# Notes on designing a nanobody against the toxin YoeB

A single histidine stands out in the target site studied here. It lies on a strand among leucine and isoleucine side chains, so a binder meets an oily surface with one polar, aromatic residue set into it. Nearby loops add two glutamates, and a helix adds a pair of lysines. The target is the toxin YoeB from the Parcubacteria group, and the binder is a nanobody, whose loops CDR1, CDR2 and CDR3 do most of the touching.

Target sequence: MLIIYPSKKFEKSYKQLPKQIKIKAKQKDLIFRENPFDSRLKTHKLKGELKECYAYSVDYSYRVLFHFINRKTVLYLDIGTHRIYQ

Starting nanobody sequence: QVQLVESGGGLVRTGGSLRLSCAASGSSFFILDMKWYRQAPGLQREWIATISVIGEVKYASSVEGRFTGSRENEETVYLYLNNLEPEDTAVYYCEVYVIKGGRTYWGQGTQVTVSS

Residues are numbered sequentially along each chain, not by an antibody scheme. The histidine is the target's His67, its neighbors include Leu65, Leu75 and Leu77, the glutamates are Glu49 and Glu52, and the lysines are Lys8 and Lys9. Every structure and every verdict on binding below was computed, and none was measured in a laboratory.

In the starting design, CDR1 and CDR3 covered the oily strands, Tyr97 hydrogen-bonded to the target's Glu52, and Gly101 paired backbone to backbone with the target's Glu49. Each variant below was compared with the working design, meaning the best found up to that point.

**1.** The first variant combined three CDR3 swaps: isoleucine 99 to leucine, lysine 100 to arginine and glycine 102 to serine. Ile99 had packed against the target's His67 and Leu77. Lys100 had lain against Leu50 and bonded to the backbone of Gln86, while Gly102 had only grazed Glu52. For this variant, the predicted strength of binding grew plainly. Leu99 now reached Glu52 as well, Arg100 kept the Gln86 bond, and Ser102 hydrogen-bonded to Glu52. Serine's hydroxyl, which glycine lacks, probably suited that acid, though the swaps were not separated. All three entered the working design.

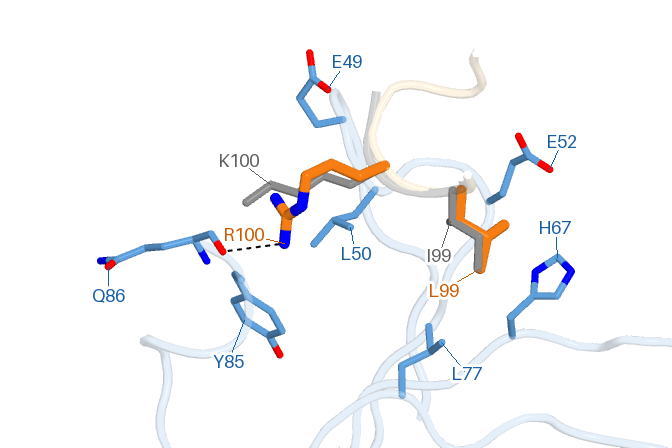
Isoleucine 99 to leucine and lysine 100 to arginine, near the target's Glu52, His67, Leu77 and Gln86; old side chains are gray, new ones orange and target residues blue. Only one of the repeated predictions is pictured each time, with dashes for its possible hydrogen bonds; the text follows the consensus of the predictions, so the two can differ.

**2.** Next came leucine 32 to arginine in CDR1, with glycine 101 to asparagine, serine 102 to valine and arginine 103 to leucine in CDR3. Leu32 had packed on the target's His67, Gly101 had made backbone bonds to Glu49, Ser102 had bonded to Glu52, and Arg103 had no steady partner. Together these swaps appeared strongly detrimental to predicted binding. The model settled on no reliable placement, so there are no new contacts to read. One likely cost was valine 102, which cannot offer Glu52 a side-chain hydrogen bond. The working design stood.

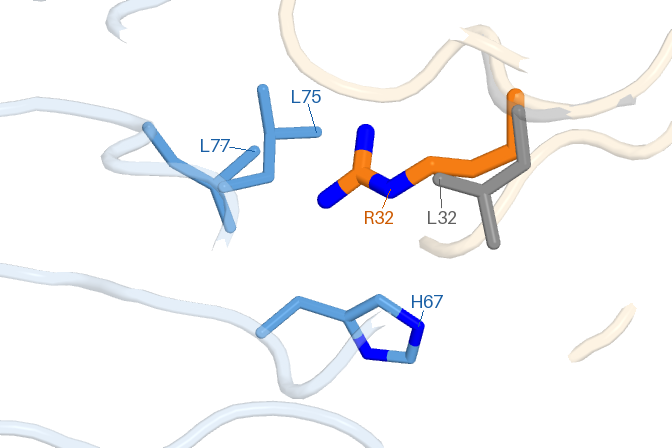
Leucine 32 to arginine, laid onto the earlier design's pose, with the target's His67, Leu75 and Leu77.

**3.** This variant joined phenylalanine 30 to tyrosine, leucine 32 to tyrosine and glutamate 56 to arginine. Phe30 had packed on the target's Lys9, Leu65 and Leu77, and Leu32 on His67; Glu56, in CDR2, had no steady contact. Against the working design, the trio likely lost on binding, and by a wide margin. Again the predicted pose was unreliable. The contacts do not explain why, since tyrosine can pack on oily surfaces too. None of the swaps was kept.

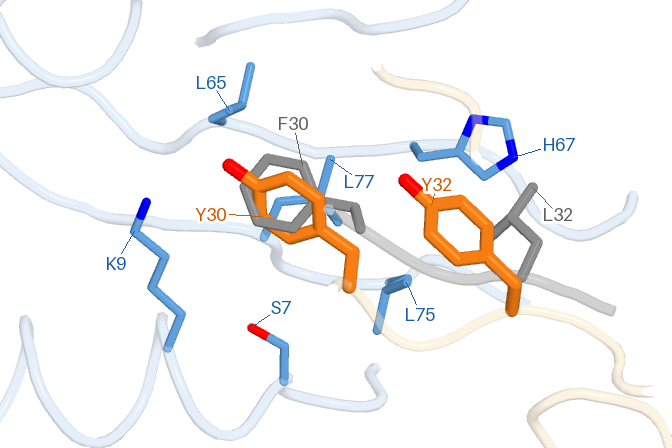
Phenylalanine 30 to tyrosine and leucine 32 to tyrosine, near the target's Lys9, Leu65, His67 and Leu77.

**4.** Phenylalanine 30 to isoleucine was tried with arginine 100 to histidine and glycine 101 to arginine. Phe30 still covered the target's Lys9, Leu65 and Leu77, Arg100 held the backbone of Gln86, and Gly101 held Glu49. The combination made predicted binding much weaker. Ile30 kept only Leu77, His100 packed on Leu50 without the Gln86 bond, and Arg101 found no steady partner. The lost hydrogen bonds at 100 and 101 are a reasonable suspect. The working design was unchanged.

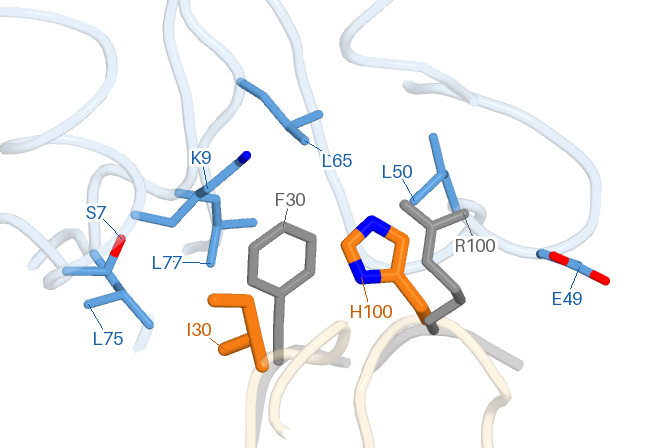
Arginine 100 to histidine and phenylalanine 30 to isoleucine, near the target's Lys9, Glu49, Leu50 and Leu77.

**5.** Four swaps came together here: phenylalanine 30 to histidine, leucine 32 to tyrosine, lysine 58 to threonine and valine 98 to threonine. Phe30 and Leu32 had the oily contacts already described, while Lys58 and Val98 touched nothing steadily. For this variant, the predicted strength of binding grew plainly. His30 kept only the target's Leu77, but Tyr32 both packed on His67 and Leu75 and hydrogen-bonded to His67. Tyrosine's mix of ring and hydroxyl probably suited a polar residue in oily surroundings. Residues 58 and 98 still had no steady contact. All four swaps joined the working design.

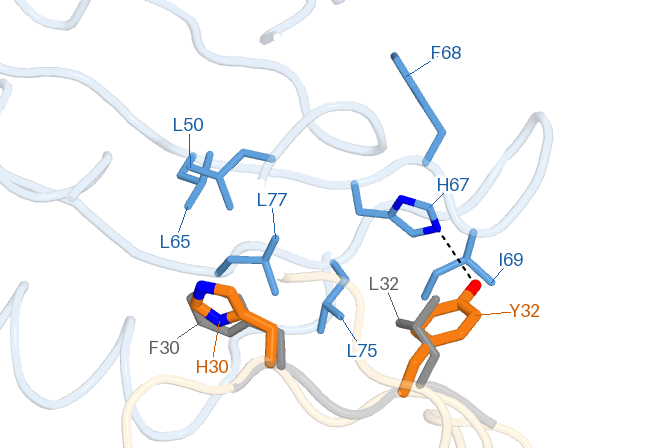
Phenylalanine 30 to histidine and leucine 32 to tyrosine, near the target's Leu65, His67, Leu75 and Leu77.

**6.** Tyrosine 32 to arginine was combined with tyrosine 97 to leucine and arginine 100 to asparagine. Tyr32 had served the target's His67 and Leu75, Tyr97 had bonded to and packed on Glu52, and Arg100 had touched Leu50 and the Gln86 backbone. These swaps appeared strongly detrimental to predicted binding. Arg32 formed a salt bridge with Glu52 and still packed on His67, and Leu99 gained Cys53, but Leu97 touched nothing steadily and Asn100 only skimmed Glu49 and Leu50. Leucine has no polar group for Glu52, which may have mattered. None was adopted.

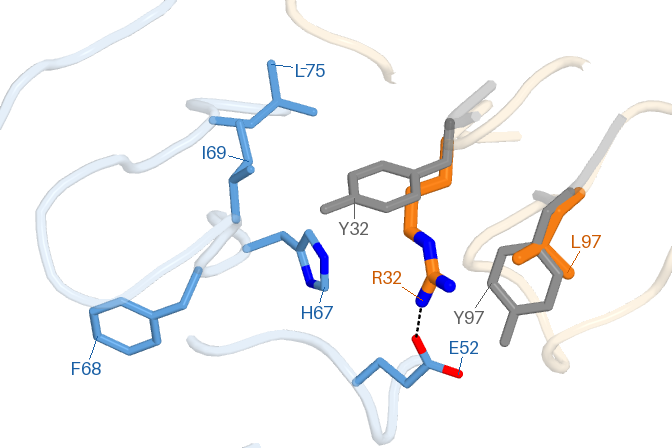
Tyrosine 32 to arginine and tyrosine 97 to leucine, near the target's Glu52, His67 and Leu75.

**7.** The next swaps were valine 53 to threonine in CDR2, with tyrosine 97 to phenylalanine and leucine 99 to histidine in CDR3. Val53 had packed on the target's Ile69 and Leu75, Tyr97 had held Glu52, and Leu99 had packed on Glu52, His67 and Leu77. Against the working design, this variant likely lost on binding by a wide margin. No trustworthy pose emerged. Phenylalanine keeps the ring of tyrosine but not the hydroxyl, so the bond to Glu52 was probably forfeited. The working design carried on as before.

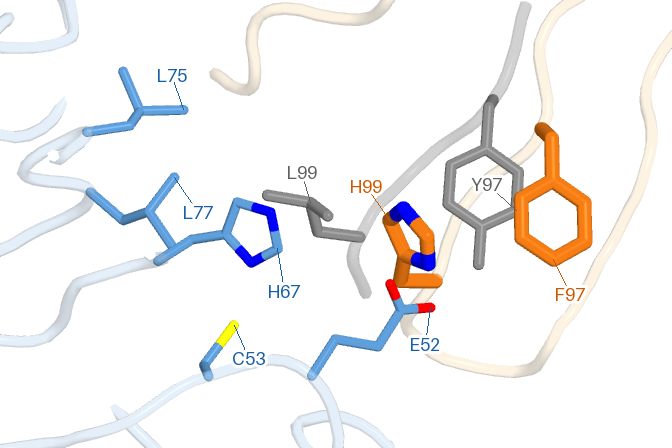
Leucine 99 to histidine and tyrosine 97 to phenylalanine, laid onto the earlier design's pose, with the target's Glu52, His67 and Leu77.

**8.** Three neighbors in CDR1 changed at once: histidine 30 to phenylalanine, isoleucine 31 to tyrosine and tyrosine 32 to alanine. His30 had packed on the target's Leu77, Ile31 had no steady contact, and Tyr32 had packed on and bonded to His67. The trio made predicted binding much weaker. The model could not place the interface with confidence. Alanine is small and has no hydroxyl, so it probably left His67 poorly served. The swaps were dropped.

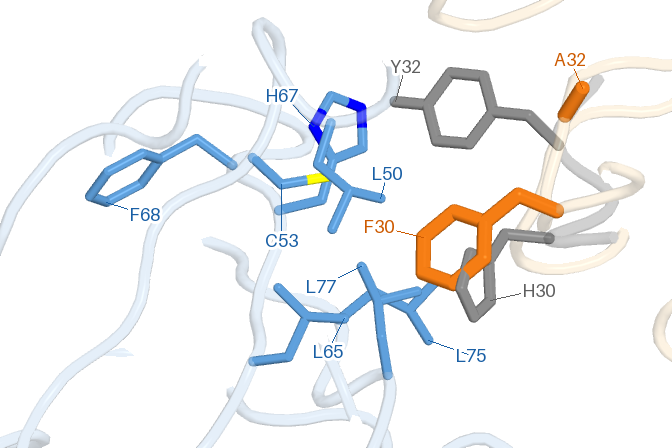
Histidine 30 to phenylalanine and tyrosine 32 to alanine, near the target's Leu65, His67, Leu75 and Leu77.

**9.** Four CDR3 swaps followed: tyrosine 97 to arginine, leucine 99 to phenylalanine, arginine 100 to phenylalanine and serine 102 to aspartate. Between them, the old residues had engaged the target's Glu52, His67, Leu77, Leu50 and the Gln86 backbone. For this variant, the predicted strength of binding shrank greatly. Its contacts could not be read reliably. Aspartate 102 would put a negative charge near the negative Glu52, a likely source of repulsion. The earlier residues were retained.

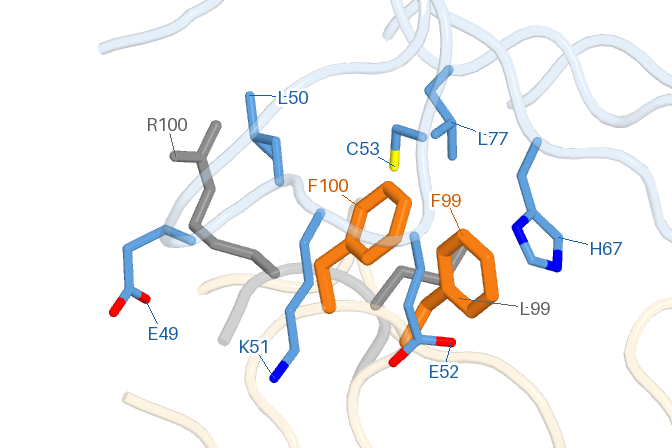
Leucine 99 to phenylalanine and arginine 100 to phenylalanine, laid onto the earlier design's pose, with the target's Leu50, Glu52, His67 and Leu77.

**10.** Here tyrosine 32 to glycine was joined by isoleucine 54 to proline in CDR2 and glycine 101 to aspartate in CDR3. Tyr32 had its contacts with the target's His67 and Leu75, Ile54 had packed on Tyr5, and Gly101 had bonded to Glu49 through its backbone. These swaps appeared strongly detrimental to predicted binding. The resulting pose was too uncertain to interpret. An acid at 101 would probably be repelled by Glu49. Nothing was carried forward.

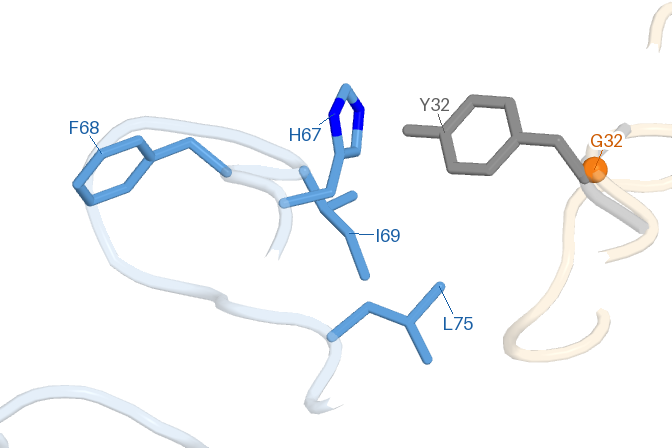
Tyrosine 32 to glycine, laid onto the earlier design's pose, with the target's His67, Phe68, Ile69 and Leu75.

**11.** Tyrosine 32 to phenylalanine was tested alongside glycine 101 to glutamate and serine 102 to arginine. The old residues had bonded to the target's His67, Glu49 and Glu52 respectively. Against the working design, this variant likely lost on binding, again heavily. Its modelled interface was not dependable. Phe32 would keep the ring but lose the hydroxyl, while Glu101 would bring like charge toward Glu49; the latter seems the likelier burden. The working design held.

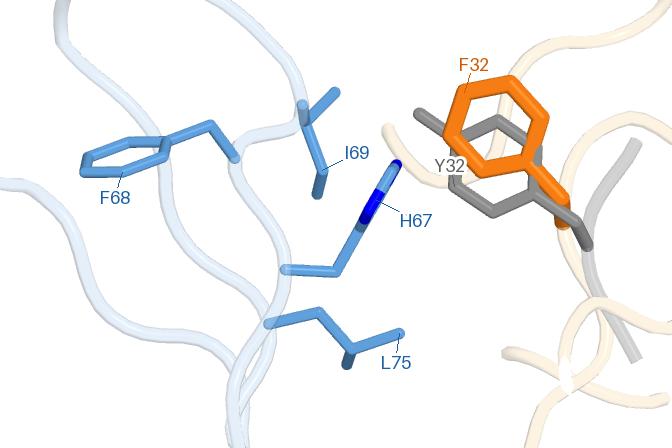
Tyrosine 32 to phenylalanine, near the target's His67, Phe68, Ile69 and Leu75.

**12.** Three adjacent CDR3 residues were altered: arginine 100 to aspartate, glycine 101 to asparagine and serine 102 to histidine. Arg100 had packed on the target's Leu50 and held the Gln86 backbone, Gly101 had held Glu49, and Ser102 had held Glu52. The set made predicted binding much weaker. No firm contacts could be assigned. Aspartate is shorter than arginine and opposite in charge, so it was probably a poor stand-in. All three swaps were set aside.

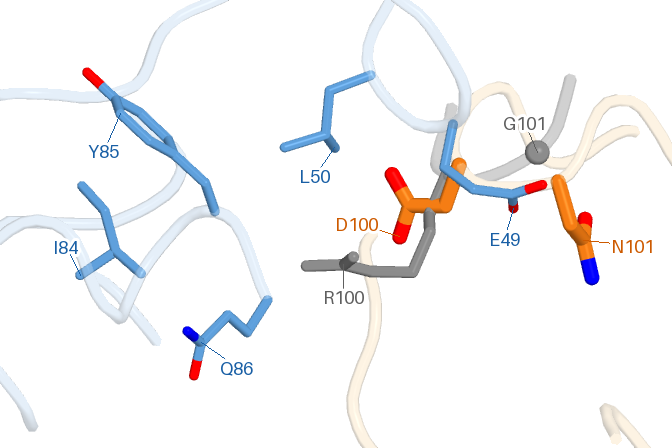
Arginine 100 to aspartate and glycine 101 to asparagine, laid onto the earlier design's pose, with the target's Glu49, Leu50, Tyr85 and Gln86.

**13.** Histidine 30 to valine, isoleucine 54 to leucine and glycine 101 to arginine made up this variant. His30 had packed on the target's Leu77, Ile54 on Tyr5, and Gly101 had paired with Glu49. For this variant, the predicted strength of binding shrank greatly. The predicted placement could not be relied on. Leucine for isoleucine is a mild change, so the bulky side chain at 101 is the stronger suspect. The working design kept its old residues.

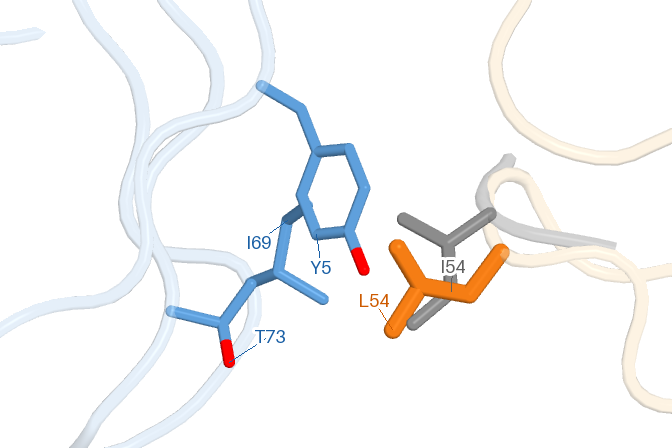
Isoleucine 54 to leucine, near the target's Tyr5, Ile69 and Thr73.

**14.** Tyrosine 32 to glycine returned, now with leucine 99 to isoleucine and serine 102 to glycine. Tyr32 had served the target's His67 and Leu75, Leu99 had packed on Glu52, His67 and Leu77, and Ser102 had bonded to Glu52. These swaps appeared strongly detrimental to predicted binding. This time the contacts were readable: Gly32 had none that were steady, Ile99 lost Glu52, and Gly102 barely met it. His30 gained Lys9, but Gly101 lost one of its bonds to Glu49. Glycine's missing side chain at 32 probably cost the most obvious contacts. No swap was kept.

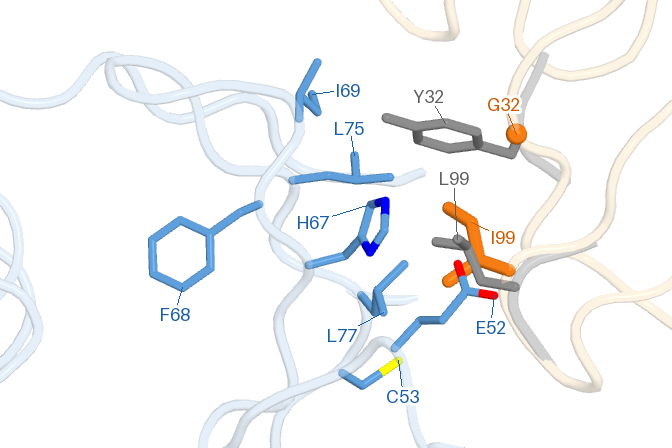
Leucine 99 to isoleucine and tyrosine 32 to glycine, near the target's Glu52, His67, Leu75 and Leu77.

**15.** Three CDR1 swaps, phenylalanine 29 to leucine, histidine 30 to tyrosine and isoleucine 31 to valine, came with glutamate 56 to arginine in CDR2. Only His30 had a steady contact, with the target's Leu77. Against the working design, the group likely lost on binding by a wide margin. The model offered no secure pose, and the earlier contacts do not explain the loss. Arginine 56 also appeared in variant 3, but in company both times, so its role is unsettled. The working design remained.

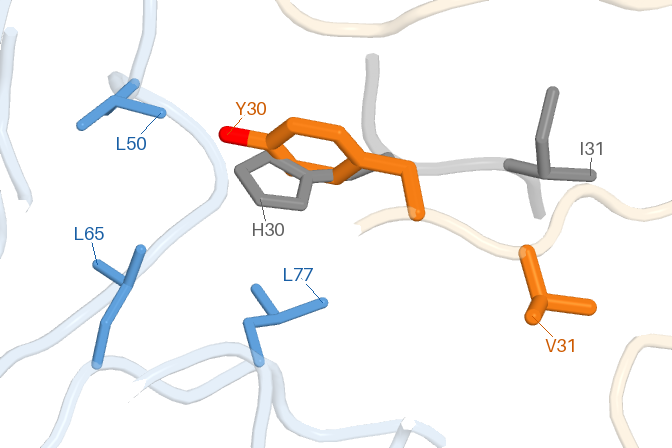
Histidine 30 to tyrosine and isoleucine 31 to valine, laid onto the earlier design's pose, with the target's Leu50, Leu65 and Leu77.

**16.** Leucine 99 to isoleucine was paired with glycine 101 to glutamate and arginine 103 to lysine. Leu99 had packed on the target's Glu52, His67 and Leu77, Gly101 had bonded to Glu49, and Arg103 had formed a salt bridge with Glu49. The three made predicted binding much weaker. The new interface stayed unresolved. Lysine preserves the positive charge at 103, so the acid at 101, near Glu49, looks the more probable problem. Nothing was adopted.

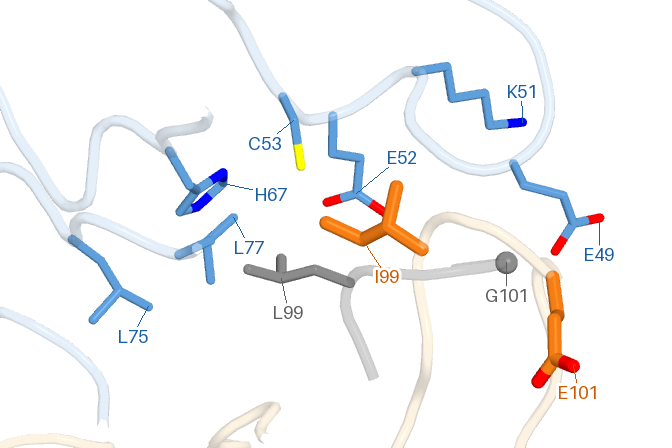
Leucine 99 to isoleucine and glycine 101 to glutamate, laid onto the earlier design's pose, with the target's Glu49, Glu52, His67 and Leu77.

**17.** This variant held histidine 30 to phenylalanine, tyrosine 32 to leucine and tyrosine 97 to arginine. His30 had packed on the target's Leu77, Tyr32 on His67 and Leu75, and Tyr97 on Glu52, with hydrogen bonds from both tyrosines. For this variant, the predicted strength of binding shrank plainly. Phe30 spread over Ser7, Lys9 and Leu77, Arg97 made a salt bridge with Glu52, and Leu99 gained Cys53, yet Leu32 hardly met His67. Leucine's lack of a hydroxyl may explain part of the loss. The tyrosines and His30 stayed.

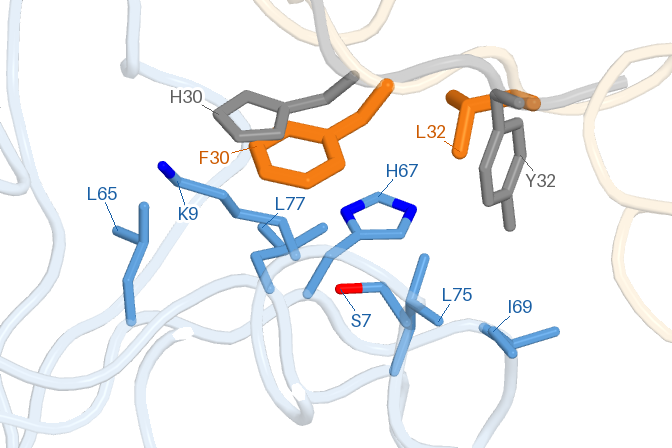
Histidine 30 to phenylalanine and tyrosine 32 to leucine, near the target's Lys9, His67, Leu75 and Leu77.

**18.** Tyrosine 97 to asparagine, leucine 99 to asparagine and arginine 100 to histidine were combined in CDR3. The old residues had covered the target's Glu52, His67, Leu77 and Leu50 and held the Gln86 backbone. These swaps appeared strongly detrimental to predicted binding. The pose was again unreliable. Asparagine at 99 is polar where leucine had packed on Leu77, a probable mismatch. The working design was left as it was.

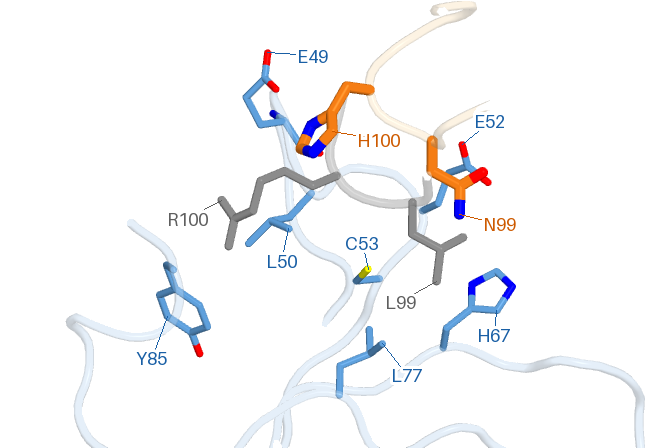
Leucine 99 to asparagine and arginine 100 to histidine, laid onto the earlier design's pose, with the target's Leu50, Glu52, His67 and Leu77.

**19.** Serine 28 to asparagine, phenylalanine 29 to serine and histidine 30 to tyrosine changed CDR1. Ser28 and Phe29 had no steady contact, and His30 had packed on the target's Leu77 alone. Against the working design, this variant likely won on binding, by a plain margin. Asn28 hydrogen-bonded to Lys9, Ser29 still touched nothing steadily, and Tyr30 packed on Leu50, Leu65 and Leu77. Tyrosine's larger ring probably covered this oily patch better, though the three swaps were not tested apart. All were taken up.

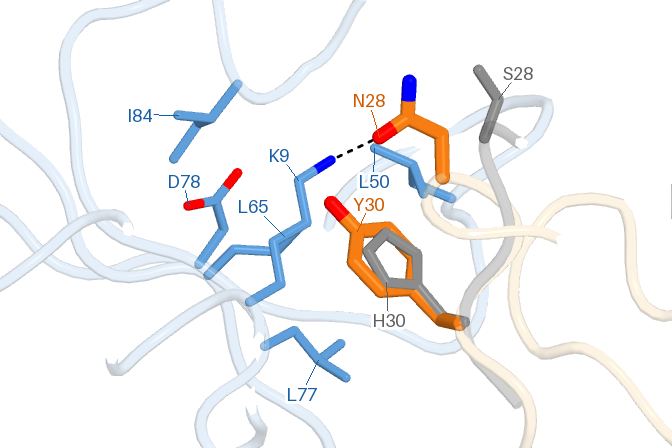
Histidine 30 to tyrosine and serine 28 to asparagine, near the target's Lys9, Leu50, Leu65 and Leu77.

The last variant is the overall best, and its predicted binding is far stronger than that of the starting design.

Final nanobody sequence: QVQLVESGGGLVRTGGSLRLSCAASGSNSYIYDMKWYRQAPGLQREWIATISVIGEVTYASSVEGRFTGSRENEETVYLYLNNLEPEDTAVYYCEVYTLRGSRTYWGQGTQVTVSS

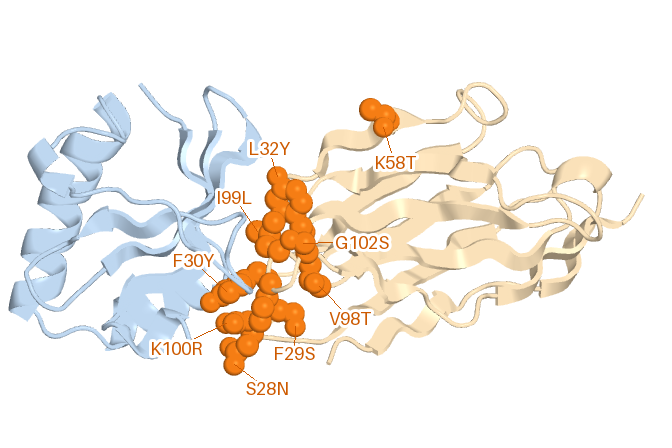
The whole final complex, with the target in pale blue, the binder in pale orange and the side chains that differ from the start shown as orange spheres.

## What this target wants from a binder

The predictions favor an aromatic, hydroxyl-bearing side chain at binder position 32, facing the target's His67. Tyrosine was the best choice found, and variants with arginine, alanine, glycine, phenylalanine or leucine in its place all fell back. Position 97 tells a similar story at Glu52: tyrosine packs and hydrogen-bonds, and even arginine's salt bridge came in a weaker variant. Position 99 favors leucine against His67 and Leu77.

Position 30 favors a broad ring over Leu50, Leu65 and Leu77. Tyrosine sits there in the best design, but it also appeared in two failed combinations, so its neighbors matter. Asparagine 28 adds a plausible polar contact with Lys9. In CDR2, oily residues at 53 and 54 meet Ile69 and Tyr5, although their replacements were tried only in company.

Around the acidic loop, the predictions favor glycine at 101, where every larger residue tried came in a far weaker variant, and a small hydroxyl-bearing serine at 102. Arginine suits 100, reaching the Gln86 backbone, and 103, pairing with Glu49. Above all, avoid adding acids beside Glu49 and Glu52, and avoid trading the tyrosines for side chains that can only pack or only carry charge. Because swaps were always made in groups, these are well-supported leanings, not proof for any single residue.